# Fitting a minibinder to a Mukerjeevirus coil containing protein

The site on this Mukerjeevirus coil containing protein poses a mixed chemical problem. Aromatic and aliphatic side chains lie among charged ones, so a binder must cover the oily patches without stranding a charge or a backbone group that water would otherwise satisfy. All structures and binding effects described here are computed, and none has been measured.

Target sequence: MSELNNQVGGSHYLGMAVQPVQLAYAAFKGDACVYNILKYLTRKKEGWEIQTGKAAHLFRMLVEFQRHIDIQFEETFASRQLIRVFIEDQPEPLHRTFDALITKLYAIPQWNSIDDECNAVLDYYTQLEGEVGE

Starting binder, 85 residues: MSKIEEVLARLDEFPPDIRETARRNAEEEGLSEDEVLITLVEMYEIYGKRFLDAAQGLGVDDLPEEERKEIEREREERAEEFRNQ

This is the structural model for those sequences.
Amino acid sequence: MSELNNQVGGSHYLGMAVQPVQLAYAAFKGDACVYNILKYLTRKKEGWEIQTGKAAHLFRMLVEFQRHIDIQFEETFASRQLIRVFIEDQPEPLHRTFDALITKLYAIPQWNSIDDECNAVLDYYTQLEGEVGE
Amino acid sequence: MSKIEEVLARLDEFPPDIRETARRNAEEEGLSEDEVLITLVEMYEIYGKRFLDAAQGLGVDDLPEEERKEIEREREERAEEFRNQ
């Protein structure tokens, strides 16, 4: 058996199937903008309003980079499975939102904005946090 | 030593249906069965059963109830961590 990960990873890894940095490396050539977009939309650090704004801005930067640098992401068998797992680990109300986000990332520059997806994330977590109280 | 030889030598360490999963996906994708098997084994070691389930076309809703409950619990823990950051 693999001694480090033979059954399932350590206890912390049992709850985290695919993290933003892993998906960026496996599916998006390790692109820093993609990594940060995924991170800002899934882990609260600076507040959801700030983070979703940063994600939307980073996507616009990617669109501009694609226009000047011929960088294209290529889906593979492995990355397709990791994308499914990543999406399924998000809150169910956001599954279609993350599916749309991933679709747009692979279709740059056909789409020049993820504002709708960012707003959906913001609305979800703002509503969730309001229900718990201030 | 080749990657396929290493994988085959360790195959008993993985779920018994991993080889059939490789055959199905290789046929559907038009890929080498050996290359898909290597990918399944390598990704299984990193991501566990969730990767193999996805490669079999199984989503969370297709899993046994106990596994679904565990996944739901993990998702709620992550959401709570986000609330408390």

Every swap is made in the binder, and each trial starts from the best design so far and is compared with it.

## F82->Y/R83->Y

In the binder's fifth helix, F82 rests against target T42, R43, K44, W48 and Y125, and R83 against target L128 and V132. Is F82->Y/R83->Y a gain, a loss or no change?

A predicted gain, and both swaps carry forward. Y82 hydrogen-bonds to the backbone of target T42, while Y83 bonds to that of target L128 and also reaches E129. Elsewhere, binder M43 and R50 pick up target A78 and A17, and binder R75 loses its side contact with target E88 and D89. Tyrosine plausibly helps by pairing a ring with a hydroxyl, but neither swap can be credited alone.

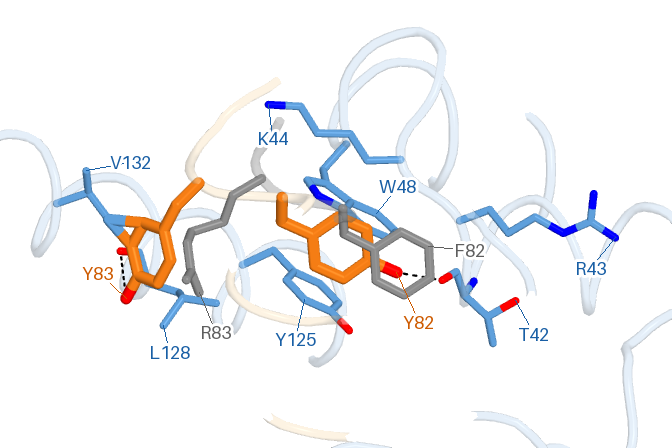
F82->Y/R83->Y near target T42, W48, Y125 and L128, with old side chains gray, new ones orange and target residues blue. Only one of the repeated predictions is pictured each time, with dashes for its possible hydrogen bonds; the text counts only contacts that most of the models share.

## A55->E/R75->G

Binder A55, in helix 4, touches target Q81, and binder R75, in helix 5, hydrogen-bonds to the backbone of target E88. Would the A55->E/R75->G variant bind less well?

Yes, far less well by prediction, with no reliable placement on the target. Glutamate may crowd a snug spot, while glycine gives up the bonding side chain and may loosen the helix. Either could be responsible.

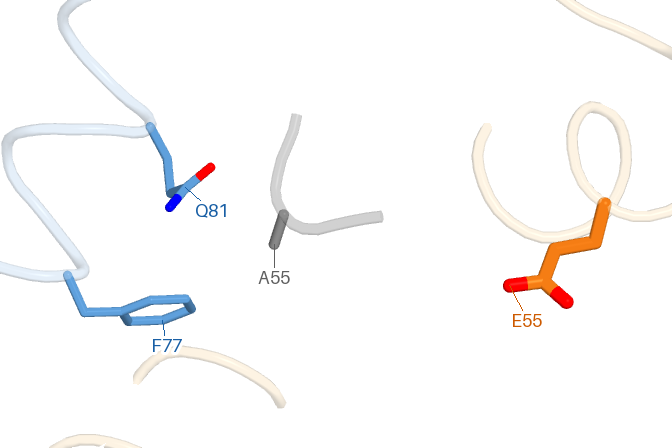
A55->E overlaid on the earlier pose, beside target F77 and Q81.

## R50->Y/E81->S

Binder R50, in helix 4, lies against target A17 and V85 and forms a salt bridge with D89. Binder E81, in helix 5, only grazes target L14. What does R50->Y/E81->S do to affinity?

It sharply reduces predicted affinity, and the binding position becomes uncertain. The lost salt bridge is the likelier cause, since tyrosine has no positive charge, though the serine may contribute.

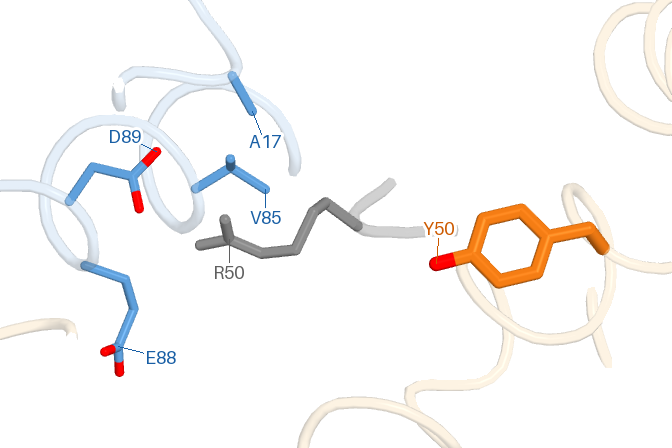
R50->Y superimposed on the earlier pose, with target A17, V85, E88 and D89.

## L40->T/R78->L

Binder L40, in helix 3, helps cover target F77. Binder R78, in helix 5, leans on target M16 and hydrogen-bonds to Q90 and the T42 backbone. Does L40->T/R78->L help or hurt?

It hurts badly in the model, which finds no convincing fit. Threonine offers the ring less oily surface, and leucine's side chain cannot hydrogen-bond. Both are plausible costs that this trial cannot separate.

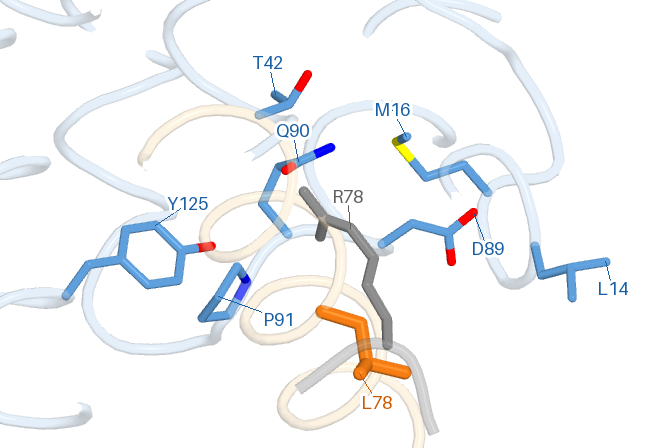
R78->L placed on the earlier pose, near target M16, T42, D89 and Q90.

## M43->Q/Y83->R

Binder M43, in helix 3, touches target A78, while binder Y83 lies along target L128, E129 and V132 and bonds to the L128 backbone. Could M43->Q/Y83->R weaken the interaction?

Yes, a large weakening is predicted, with no dependable pose. The starting design docks with arginine at 83, so some suspicion falls on the polar glutamine beside a nonpolar alanine, but neither swap is isolated.

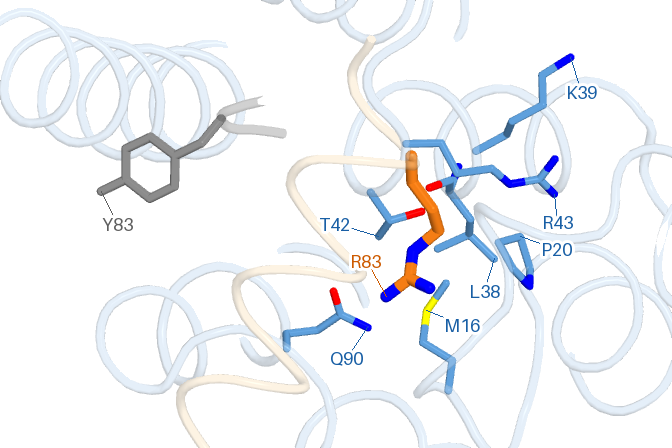
Y83->R overlaid on the earlier pose, with target M16, T42, R43 and Q90.

## F51->W/E74->Y

Binder F51, in helix 4, nestles among target A78, Q81 and L82. Binder E74, in helix 5, just brushes target G15. Does F51->W/E74->Y bring a gain, a loss or no change?

A large computed loss, and the docking is unresolved. Tryptophan may be too big for the space that phenylalanine fills, although the new ring at 74 could also interfere.

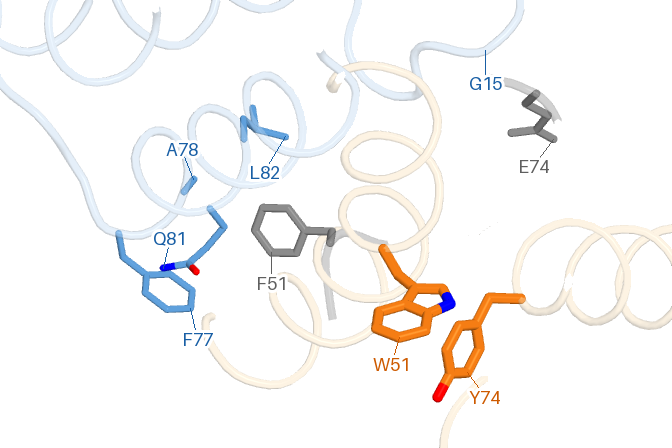
F51->W/E74->Y set on the earlier pose, near target G15, A78, Q81 and L82.

## A55->R

Binder A55 meets target Q81 with just a methyl side chain. Would the A55->R variant bind less well than the best design so far?

Yes, it is expected to bind much less well, and it finds no settled position. With target R80 and R84 on the same helix, charge repulsion is possible. However, the glutamate variant also fares badly, albeit with a second swap, so lack of room is the explanation that would cover both.

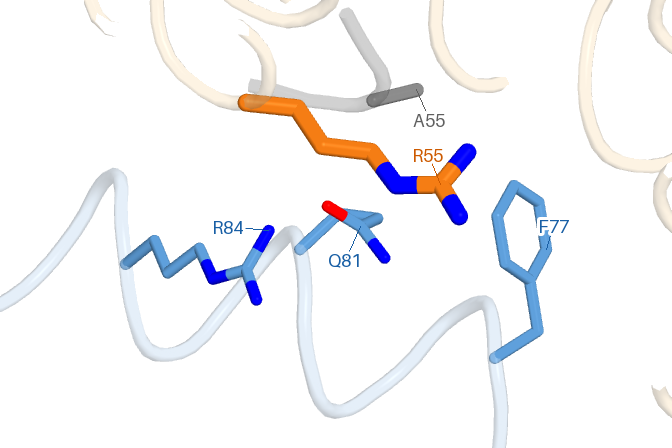
A55->R superimposed on the earlier pose, beside target F77, Q81 and R84.

## A79->H

Binder A79, in helix 5, makes no lasting contact with the target. What does A79->H do to affinity?

It raises predicted affinity, and H79 joins Y82 and Y83 in the best design so far. The histidine touches target L128, so its ring probably spans a gap that alanine leaves open.

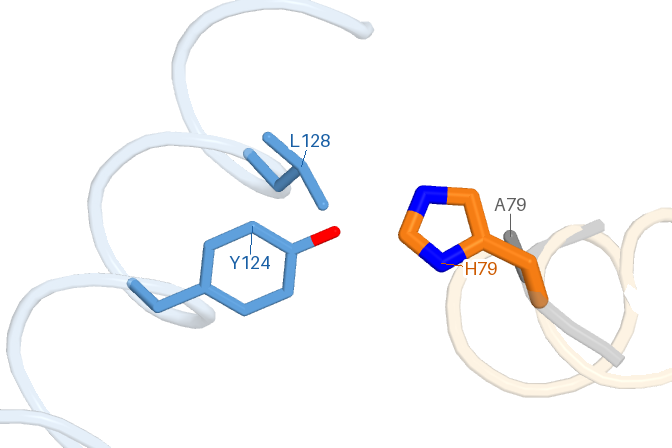
A79->H beside target Y124 and L128.

## R50->K

Binder R50 lies against target A17 and V85 and now forms salt bridges with both E88 and D89. Does R50->K help or hurt?

It hurts predicted binding greatly, and the complex is no longer modelled with confidence. Lysine keeps the positive charge, so charge alone seems insufficient. Arginine's longer reach and broad guanidinium group probably let it engage the neighboring acids together.

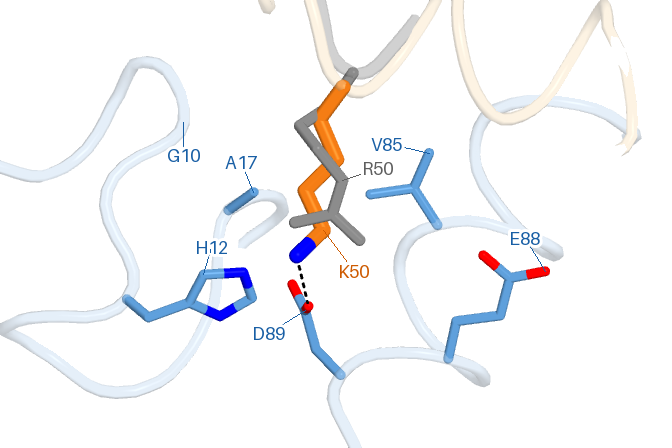
R50->K with target A17, V85, E88 and D89.

## V36->M/V60->Y

Binder V36, in helix 3, touches target F77. Binder V60, in a loop, rests against target E88 and hydrogen-bonds to it through its own backbone. Could V36->M/V60->Y weaken the interaction?

Yes, it is predicted to weaken it greatly. M36 still touches target F77, and Y60 keeps the backbone bond but no longer rests against E88. Binder T39 loses target F77, binder R75 its salt bridge with target D89, and binder R78 its bond to target Q90. One or both larger side chains may push the binder out of register.

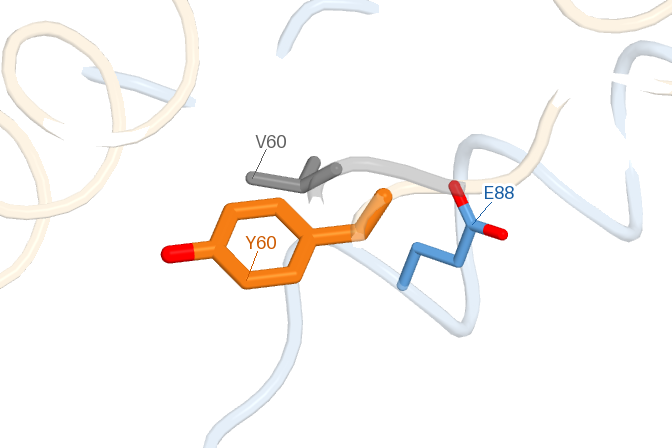
V60->Y beside target E88.

## N25->E

Binder N25, in helix 2, sits against the ring of target F77. Gain, loss or no change from N25->E?

A large predicted loss, with no trustworthy binding arrangement. A carboxylate is probably harder to shield from water beside that ring than a neutral amide, and it may also repel binder E29, a helical turn away.

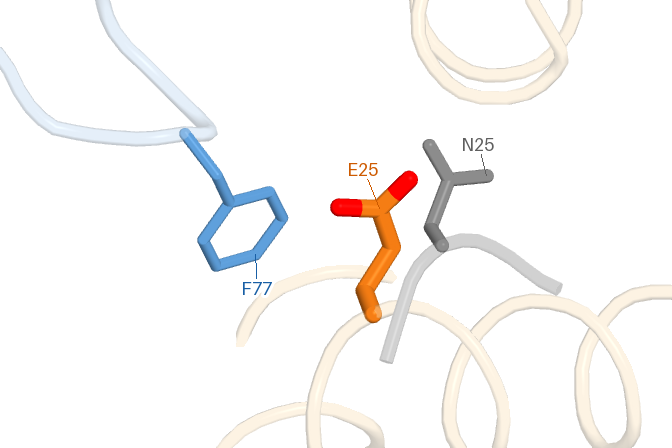
N25->E beside target F77.

## R75->Y

Binder R75 lies against target E88, hydrogen-bonds to its backbone and forms a salt bridge with D89. Would the R75->Y variant bind less well?

Yes, far less well in the prediction, which leaves its placement in doubt. Tyrosine can donate a hydrogen bond but, like the earlier glycine, cannot balance the acids, which likely matters here.

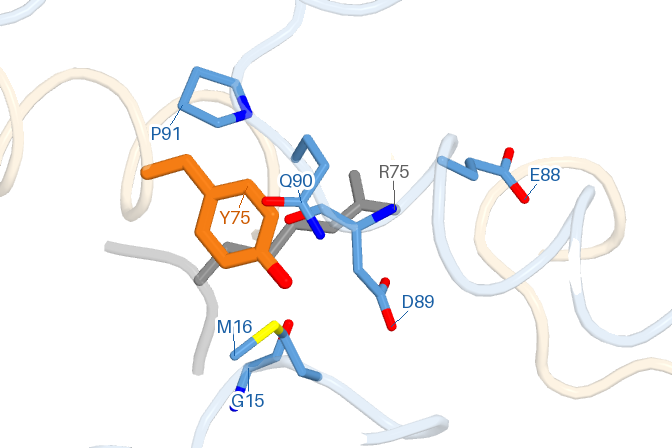
R75->Y overlaid on the earlier pose, near target M16, E88, D89 and Q90.

## R50->Q

Binder R50 reaches past target A17 and V85 to pair with E88 and D89. What does R50->Q do to affinity?

It cuts computed affinity steeply, and no clear pose emerges. Glutamine is polar but shorter and neutral, so it presumably cannot replace the salt bridges.

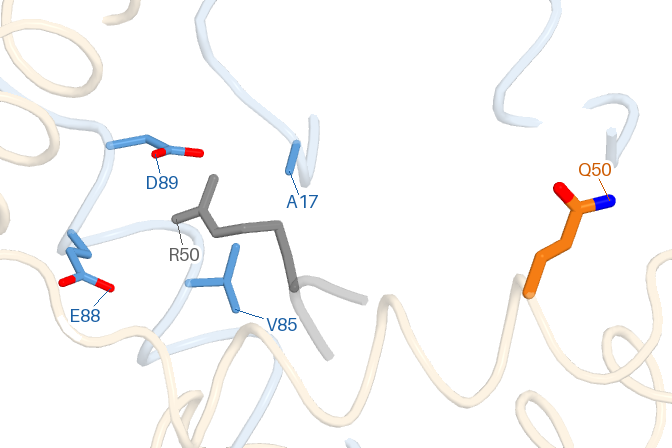
R50->Q placed on the earlier pose, with target A17, V85, E88 and D89.

## R50->N/F51->I

These neighbors in binder helix 4 do different jobs: R50 pairs with target E88 and D89, while F51 covers target A78, Q81 and L82. Does R50->N/F51->I help or hurt?

It hurts severely by prediction, leaving the binding mode uncertain. Asparagine lacks the guanidinium, as does every replacement tried at 50, and that could suffice. Isoleucine may also underfill the ring's space, but its share is unknown.

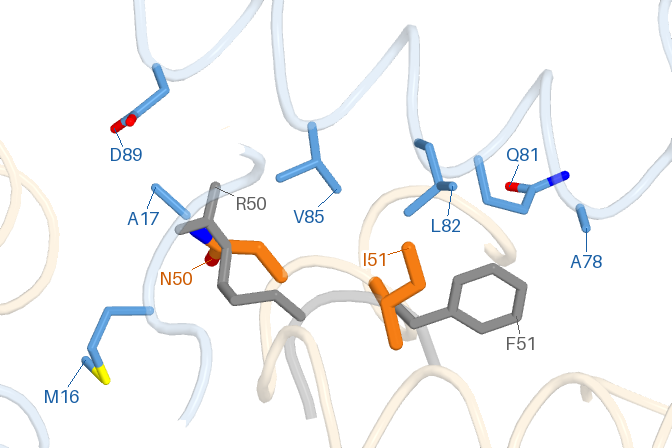
R50->N/F51->I near target A17, A78, Q81, L82, V85 and D89.

## Y82->M

Binder Y82 touches target K44, W48 and Y125 and hydrogen-bonds to the T42 backbone. Could Y82->M weaken the interaction?

Unlikely; it is predicted to strengthen it, and M82 carries forward with H79 and Y83. Methionine keeps only the contacts with target W48 and Y125, so the hydrogen bond appears dispensable. A flexible, sulfur-bearing chain may fit those rings better, though the contacts alone do not explain the gain.

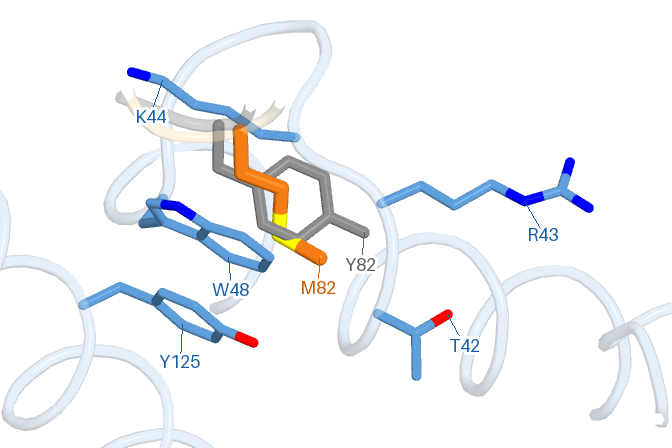
Y82->M with target T42, K44, W48 and Y125.

## R75->Y with M82 in place

Binder R75 still lies against target E88, bonds to its backbone and pairs with D89. In this new background, is R75->Y a gain, a loss or no change?

Again a large predicted loss, without a credible docking. Methionine at 82 does not seem to relieve the need for a positive partner beside these acids.

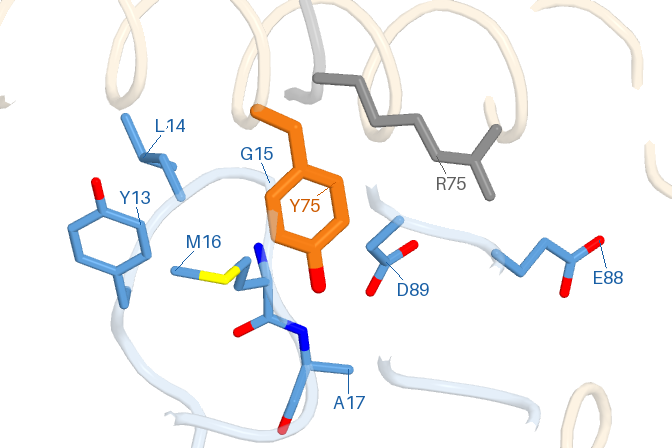
R75->Y superimposed on the earlier pose, near target G15, M16, E88 and D89.

## What this target wants

The overall best design carries A79->H/F82->M/R83->Y. It is predicted to bind far better than the start, with a confidently modelled interface.

Final sequence: MSKIEEVLARLDEFPPDIRETARRNAEEEGLSEDEVLITLVEMYEIYGKRFLDAAQGLGVDDLPEEERKEIEREREERHEEMYNQ

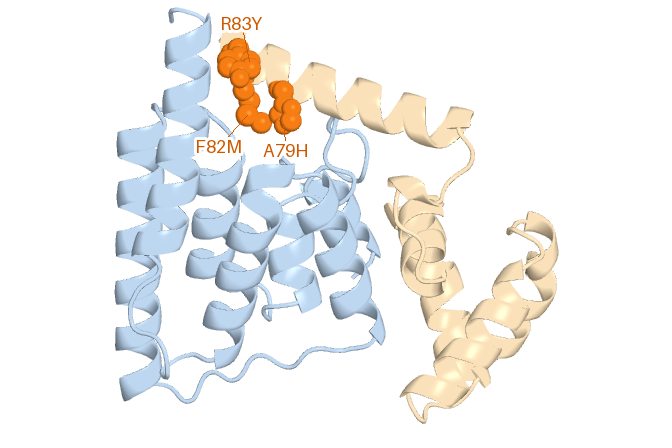
The whole final complex, with the target pale blue, the binder pale orange and side chains that differ from the start as orange spheres.

The predictions favor arginine at binder 50 and 75, facing target E88 and D89. Even lysine falls short at 50. They also favor keeping binder R78 along target L14, G15 and M16, and binder V60 against target E88, though both are changed only in paired swaps.

Around target F77, the favored surface is neutral and mostly nonpolar, formed by binder N25, V36, T39, L40 and F51, with binder E29 pairing with target R80. Binder M43, Y47 and F51 extend this cover over target A78 and L82, and small alanines at binder 54 and 55 meet target Q81. Many of these roles rest on modelled contacts rather than isolated swaps.

The predicted gains all come from the end of binder helix 5: methionine at 82 against target W48 and Y125, tyrosine at 83 along target L128, E129 and V132, and histidine at 79, although its contact with target L128 is not evident in the final complex.

The predictions argue against replacing the arginines at binder 50 and 75, putting a long charged side chain at 55 or an acid at 25, and enlarging 36 and 60 together.